# Editing a nanobody against a Sorangium ester cyclase

The target, an ester cyclase from Sorangium: MSTHDLKSLYREYVEAVWHRRNVAAADDYFTDDVVDHAAPPQQGPGLAGLKATFAMFLEAFPDFHITIEDLIAEGDKLVARVSFTGTHRGAYHGIPATNRAIASGGTHIVRYVGKKVAEHWAHSDDLRTRQQLGLLPAPGQ

The starting nanobody, numbered sequentially along the chain: QVQLQESGGGLVQAGGSLRLSCAASGSIGGDGINTWYRQAPGKQREWVATMTALGITFYASSVEGRFTLSRDNAKNTVYLQMNSLKPEDTAVYYCNLFLGLDNYWGQGTQVTVSS

Modelled complex:
Amino acid sequence: MSTHDLKSLYREYVEAVWHRRNVAAADDYFTDDVVDHAAPPQQGPGLAGLKATFAMFLEAFPDFHITIEDLIAEGDKLVARVSFTGTHRGAYHGIPATNRAIASGGTHIVRYVGKKVAEHWAHSDDLRTRQQLGLLPAPGQ
Amino acid sequence: QVQLQESGGGLVQAGGSLRLSCAASGSIGGDGINTWYRQAPGKQREWVATMTALGITFYASSVEGRFTLSRDNAKNTVYLQMNSLKPEDTAVYYCNLFLGLDNYWGQGTQVTVSS
């Protein structure tokens, strides 16, 4: 697979799952036994566990939008630098809706086997997100 | 504080059914994420199923099609219906509720499936 092909697959995944809000579409982009190194503690293993986490995010932020800021591919790995926005309208990690807006970001690394992601890492600015939701004081507060 | 109490475990023959209940001392409505785990003797705790805040359910492949999550918000209770039970399902079953950055755990209920 060329680096262009991996970048195209990642863009398609973001559109199909996140922008069209279709958790079932993840079946086309992830292996059944995908390893998620960024899984929150309660996420189960494999694609089934990952889809439960995707569903939680989409429930929490019905208007969630991902902007791909940068895509870097080498070998079987793709790195996506993203920003995202949303309005907190449902439970987020068990936190009731605050109706506050978020604008944050992170970096995702995925490893492909064929056209499907088999392994995932992520580093996101969770502190910024929690501050925006009013759950932690902002810097200087 | 939320307290969780599992019930409904017991001894059942292979192919049988049990319904586990997880009753909460506080609201588990649309804000909580309910997860069931199980642990057999000498094994690591394993994920069984998750219900999202809006009631969408996901299952481990080992139980999919046999187990069903549901909830009754008026009773602050989540149910795990277990059908077509196998000896491999023998374990202590734990209810977990993740709410407001806190994890709440029940004490567990024993399920024993005889062959």

All structures and binding effects here are computed rather than measured, and may be mistaken.

## CDR1 and CDR2

Asp31, in the binder's CDR1, rests against Pro96 in a target loop. What does Asp31Ala do?

Result: The edit is predicted to be tolerated, with no clear gain, so the starting design remains the baseline. Ala31 makes no lasting contact, suggesting that the Pro96 contact contributes little in this design.

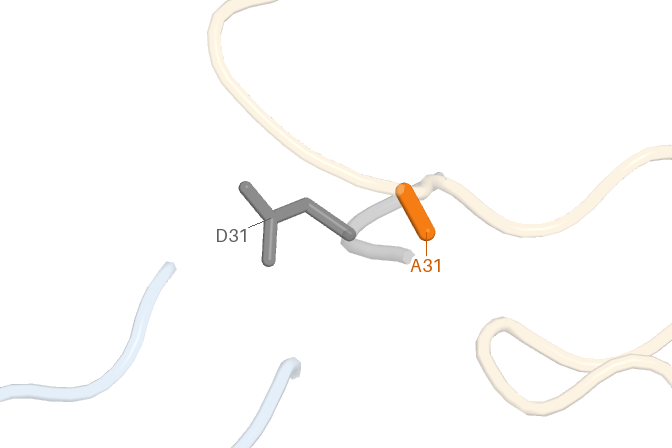
Asp31Ala with the old binder overlaid on the new pose, old side chain gray and new orange; target residues, blue in these close-ups, are too distant to appear. Here and below, any dashes link polar atoms that lie close in one sampled model; some don't hold up in repeat predictions, and the text doesn't count them.

In CDR2, Leu54 lies against the target's helical Glu59 and forms a backbone hydrogen bond with it. How does Leu54Tyr fare?

Result: Predicted affinity decreases sharply, and the edit is dropped. The mutant has no reliable modelled pose, so the cause is uncertain, but a rigid ring may fit poorly beside Glu59.

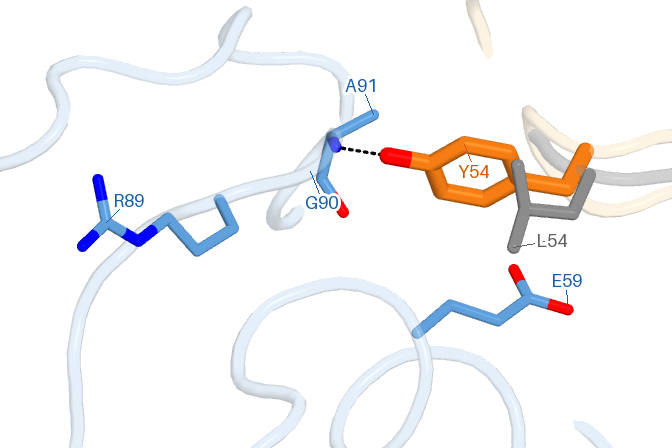
Leu54Tyr with target residues Glu59, Arg89, Gly90 and Ala91.

Phe58 of CDR2 covers a helical patch formed by the target's Val23, Lys51, Ala52 and Ala55. What happens with Phe58Leu?

Result: This edit is predicted to be severely damaging, and Phe58 stays. The mutant cannot be placed with confidence. Leucine is also hydrophobic, but probably lacks the broad, flat face needed to cover this patch.

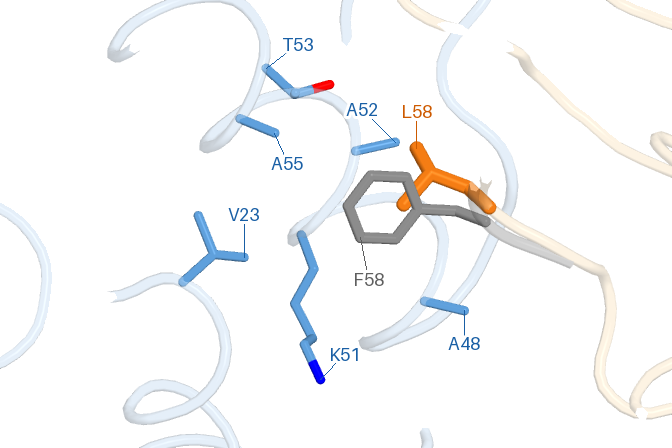
Leu58 of the Phe58Leu mutant, overlaid on the earlier pose near target residues including Val23, Lys51, Ala52 and Ala55.

## CDR3 and the target's loops

The binder's Phe98 touches Gln42 and His93, from two separate target loops. What is the effect of Phe98His?

Result: The edit is predicted to impair binding greatly and is discarded. His98 touches the same residues, so the contacts do not explain the loss. Its smaller, more polar ring may be less favorable to bury.

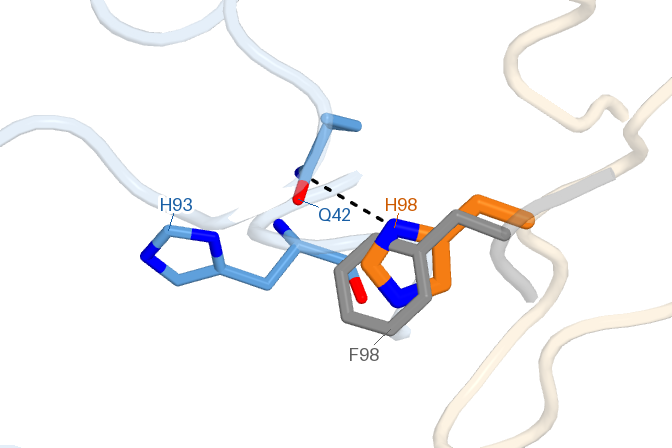
Phe98His with the target's Gln42 and His93.

Further along CDR3, Leu101 contacts only the target's Ile95. How does Leu101Phe compare?

Result: Predicted affinity increases, and this mutant becomes the baseline. Phe101 keeps Ile95, reaches the target's Tyr92, His93 and Arg130, and forms a backbone-to-backbone hydrogen bond with His93. The larger ring probably fills space that leucine leaves open, and aromatic faces generally pair well with arginine.

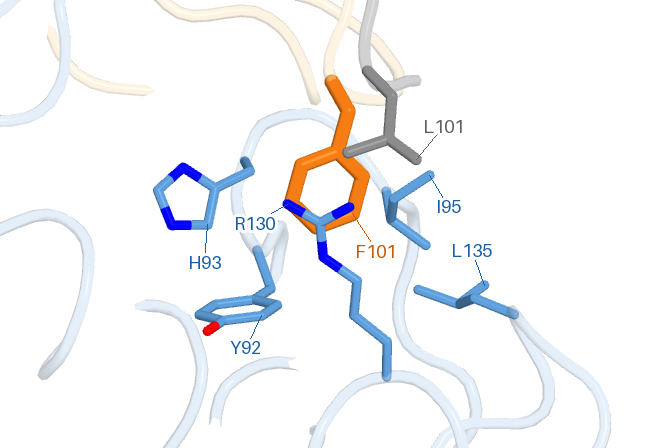
Leu101Phe among target residues Tyr92, His93, Ile95, Arg130 and Leu135.

## CDR2 beside the target's Glu59

The binder's Leu54 meets Glu59 through side-chain contact and a backbone hydrogen bond. What follows from Leu54Lys?

Result: The edit is predicted to stabilize the complex and joins Phe101 in the baseline. Lys54 makes the same contacts, with no salt bridge evident. Its flexible chain may fit where tyrosine's ring does not, while its positive charge could complement the nearby glutamate.

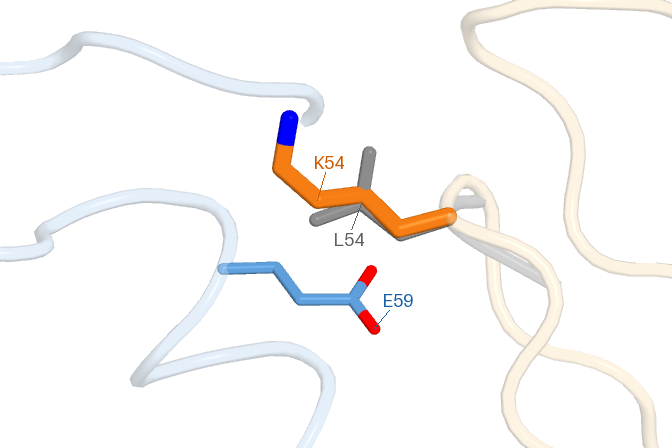
Leu54Lys beside the target's Glu59.

The binder's Thr52 also touches Glu59 and hydrogen-bonds to it. What does Thr52Lys do?

Result: Predicted affinity falls steeply, so Thr52 is retained. No dependable pose emerges. Position 52 may be too confined for a long side chain, even one whose charge complements the target's.

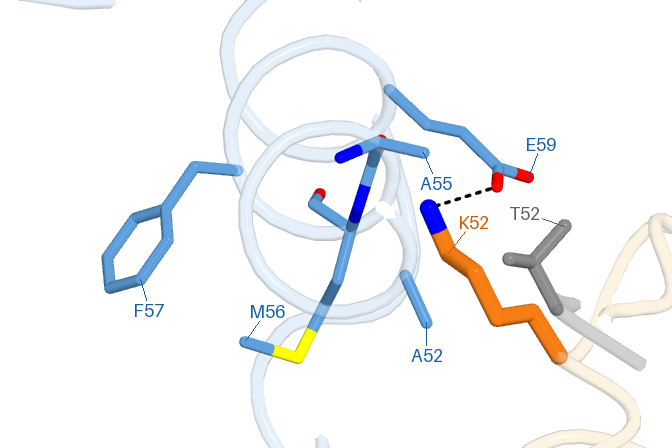
Thr52Lys near target residues including Ala55, Met56 and Glu59.

## CDR3 and CDR1 along the target's loops

Phe98 contacts the target's Gln42 and His93, while Asn103, also in CDR3, has no persistent partner. How do Phe98Tyr and Asn103Phe fare together?

Result: The pair is predicted to improve binding, and both edits enter the baseline. Tyr98 keeps both contacts and adds a hydrogen bond to His93. Phe103 settles against the target's Pro41 and Gln42, and the binder's Asp31 gains contact with Gly94. The new bond and the added nonpolar contact could each help, but their contributions cannot be separated.

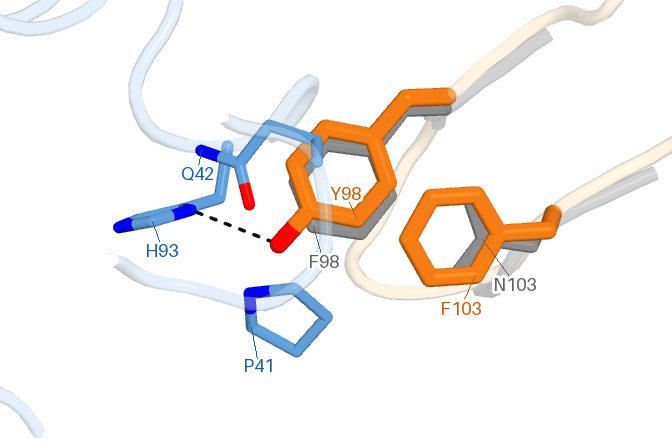
Phe98Tyr and Asn103Phe with target residues Pro41, Gln42 and His93.

In this baseline, the binder's Asp31 lies against the target's Ala91, Gly94 and Pro96. What happens with Asp31Ile?

Result: The edit is predicted to destabilize the complex substantially and is rejected. Ile31 only grazes Ala91 and Gly94 and loses Pro96, although Phe101 picks up the target's Leu135. Since alanine is tolerated in the starting design, branched bulk may be the problem more than lost charge, though the two baselines differ.

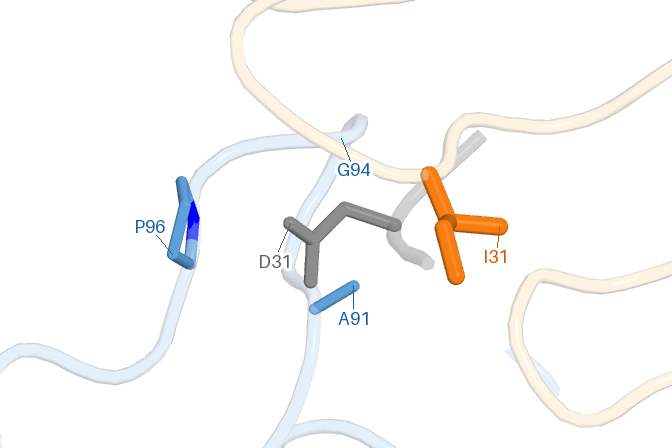
Asp31Ile beside target residues Ala91, Gly94 and Pro96.

Leu99 in CDR3 rests on the target's Gly94. What is the effect of Leu99Thr?

Result: A large decrease in predicted affinity keeps Leu99 in place. Thr99 merely brushes the target's His93 and Ile95, and Asp31 loses Ala91, Gly94 and Pro96. New contacts elsewhere, including a hydrogen bond from the binder's Tyr37 to the target's Gln42 backbone, do not compensate. Leucine's nonpolar bulk may help seat both CDR1 and CDR3 against this loop.

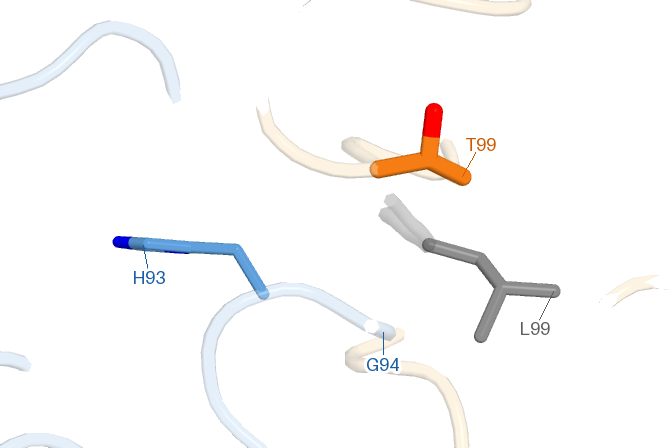
Leu99Thr with the target's His93 and Gly94.

## The target's helical face and neighboring loops

The binder's Thr52 touches and hydrogen-bonds to the target's Glu59, while the binder's Tyr59, also in CDR2, skims the target's Ala48. How does the mutant with Thr52Ser and Tyr59Gln compare?

Result: Together the edits are predicted to impair binding, and neither is kept. Ser52 preserves the hydrogen bond but loses the close packing, and Gln59 still only skims Ala48. The binder's Ala53 gains a backbone hydrogen bond to Glu59, while Asp31 loses the target's Ala91 and Gly94. Threonine's methyl group may matter, but either edit could be responsible.

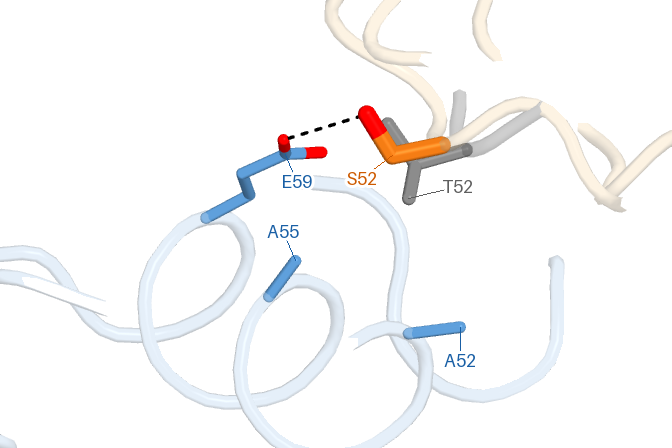
Thr52Ser near target residues Ala52, Ala55 and Glu59.

Tyr98 in CDR3 contacts the target's Gln42 and His93, hydrogen-bonding to the latter. What does Tyr98Gln do?

Result: This edit is predicted to be highly damaging, so Tyr98 stays. Gln98 still touches and hydrogen-bonds to His93 but loses Gln42. Elsewhere, despite some gains, Asp31 loses the target's Gly94 and Pro96, and Phe58 loses Val23. Taken with the histidine result, this suggests that a six-membered aromatic ring matters more here than hydrogen bonding alone.

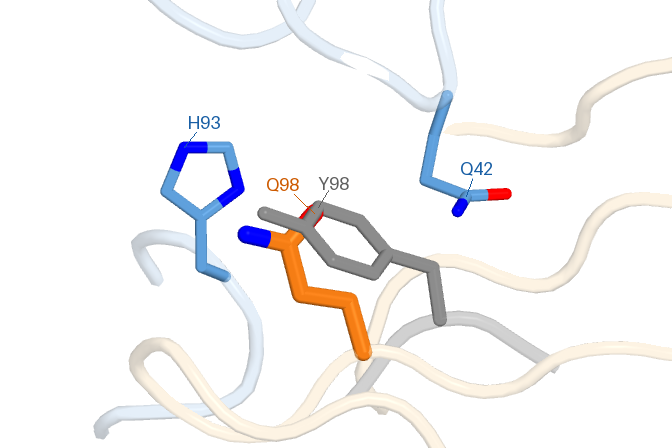
Tyr98Gln with the target's Gln42 and His93.

Lys54 in CDR2 sits against the target's Glu59, with a backbone hydrogen bond to it. How does Lys54Tyr fare in this baseline?

Result: Predicted affinity drops sharply, and Lys54 is kept. Tyrosine again yields no trustworthy pose. The same outcome in two backgrounds suggests that its bulky ring suits this site less well than the slimmer leucine or lysine.

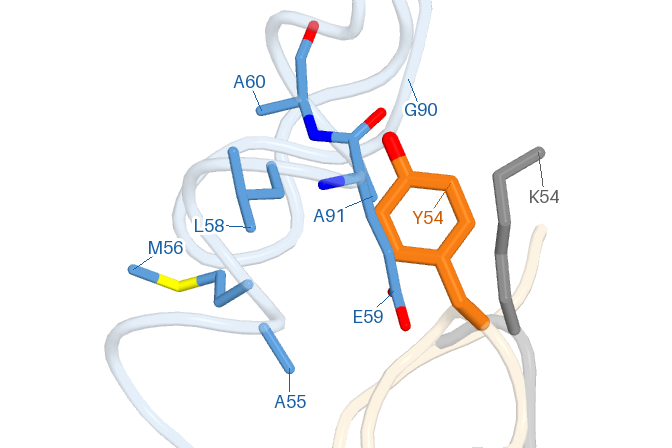
Tyr54 of the Lys54Tyr mutant, overlaid on the earlier pose near target residues including Met56, Glu59, Ala60 and Ala91.

The binder's Asp31 touches the target's Ala91, Gly94 and Pro96, and its Thr52 contacts and hydrogen-bonds to Glu59. What follows from combining Asp31Glu with Thr52Tyr?

Result: The pair is predicted to destabilize the complex severely, leaving the baseline unchanged. The mutant's position on the target is uncertain. Crowding at position 52 would agree with the lysine result, but the longer side chain at position 31 may also contribute.

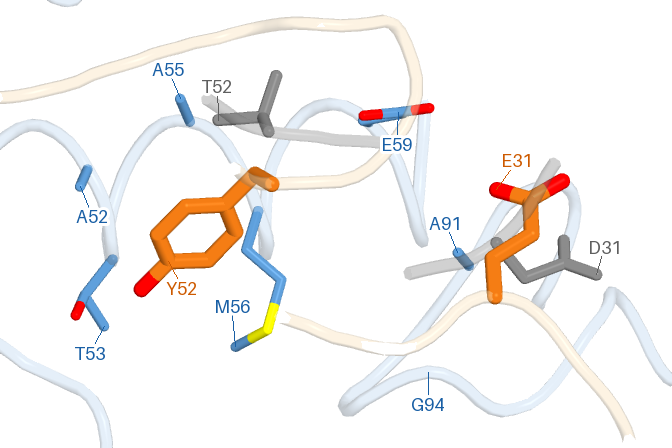
Thr52Tyr and Asp31Glu with target residues including Ala55, Met56, Glu59, Ala91 and Gly94.

The binder's Phe58 spans the target's Val23, Lys51, Ala52 and Ala55. What happens with Phe58Tyr?

Result: Predicted affinity is essentially unchanged, and the baseline keeps phenylalanine. Tyr58 holds Lys51, Ala52 and Ala55 but loses Val23. Given the leucine result, the aromatic ring appears to be what counts, with no evident benefit from the hydroxyl.

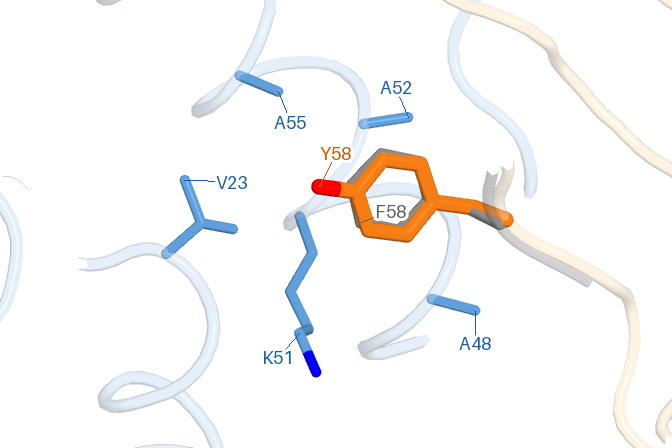
Phe58Tyr with target residues Val23, Ala48, Lys51, Ala52 and Ala55.

## What this target wants from a binder

The best design carries Leu54Lys, Phe98Tyr, Leu101Phe and Asn103Phe. It has a confidently modelled interface and is predicted to bind far better than the starting nanobody.

Its sequence: QVQLQESGGGLVQAGGSLRLSCAASGSIGGDGINTWYRQAPGKQREWVATMTAKGITFYASSVEGRFTLSRDNAKNTVYLQMNSLKPEDTAVYYCNLYLGFDFYWGQGTQVTVSS

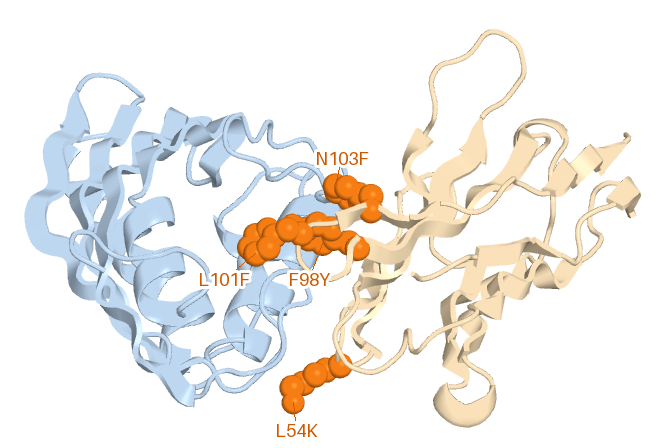
The whole final complex, with the target pale blue, the binder pale orange and side chains that differ from the start as orange spheres.

Along the target's loops, the predictions favor an aromatic CDR3. Phe101 reaches His93, Ile95 and the helical Arg130, while Tyr98 spans Gln42 and His93, and Phe103 covers Pro41 and Gln42. These last two are supported only as a pair. Leu99 rests on Gly94, and the backbones of the binder's Gly100 and Phe101 hydrogen-bond to the same loop. A compact residue such as Asp31 suits its edge.

On the helical face, they favor phenylalanine or tyrosine at binder position 58, over the target's Lys51, Ala52 and Ala55. Beside the target's Glu59, they favor a small, hydrogen-bonding threonine at 52 and a flexible lysine at 54. The binder's Ile33 against Met56, and its framework Trp47 against Gly44, Pro45 and Ala48, complete the interface but are untested.

The predictions argue against long or bulky side chains at binder position 52, tyrosine at 54, isoleucine at 31, leucine at 58, histidine or glutamine at 98, and threonine at 99. Added bulk appears useful where it reaches more target surface, and a preserved hydrogen bond does not seem to make up for lost packing.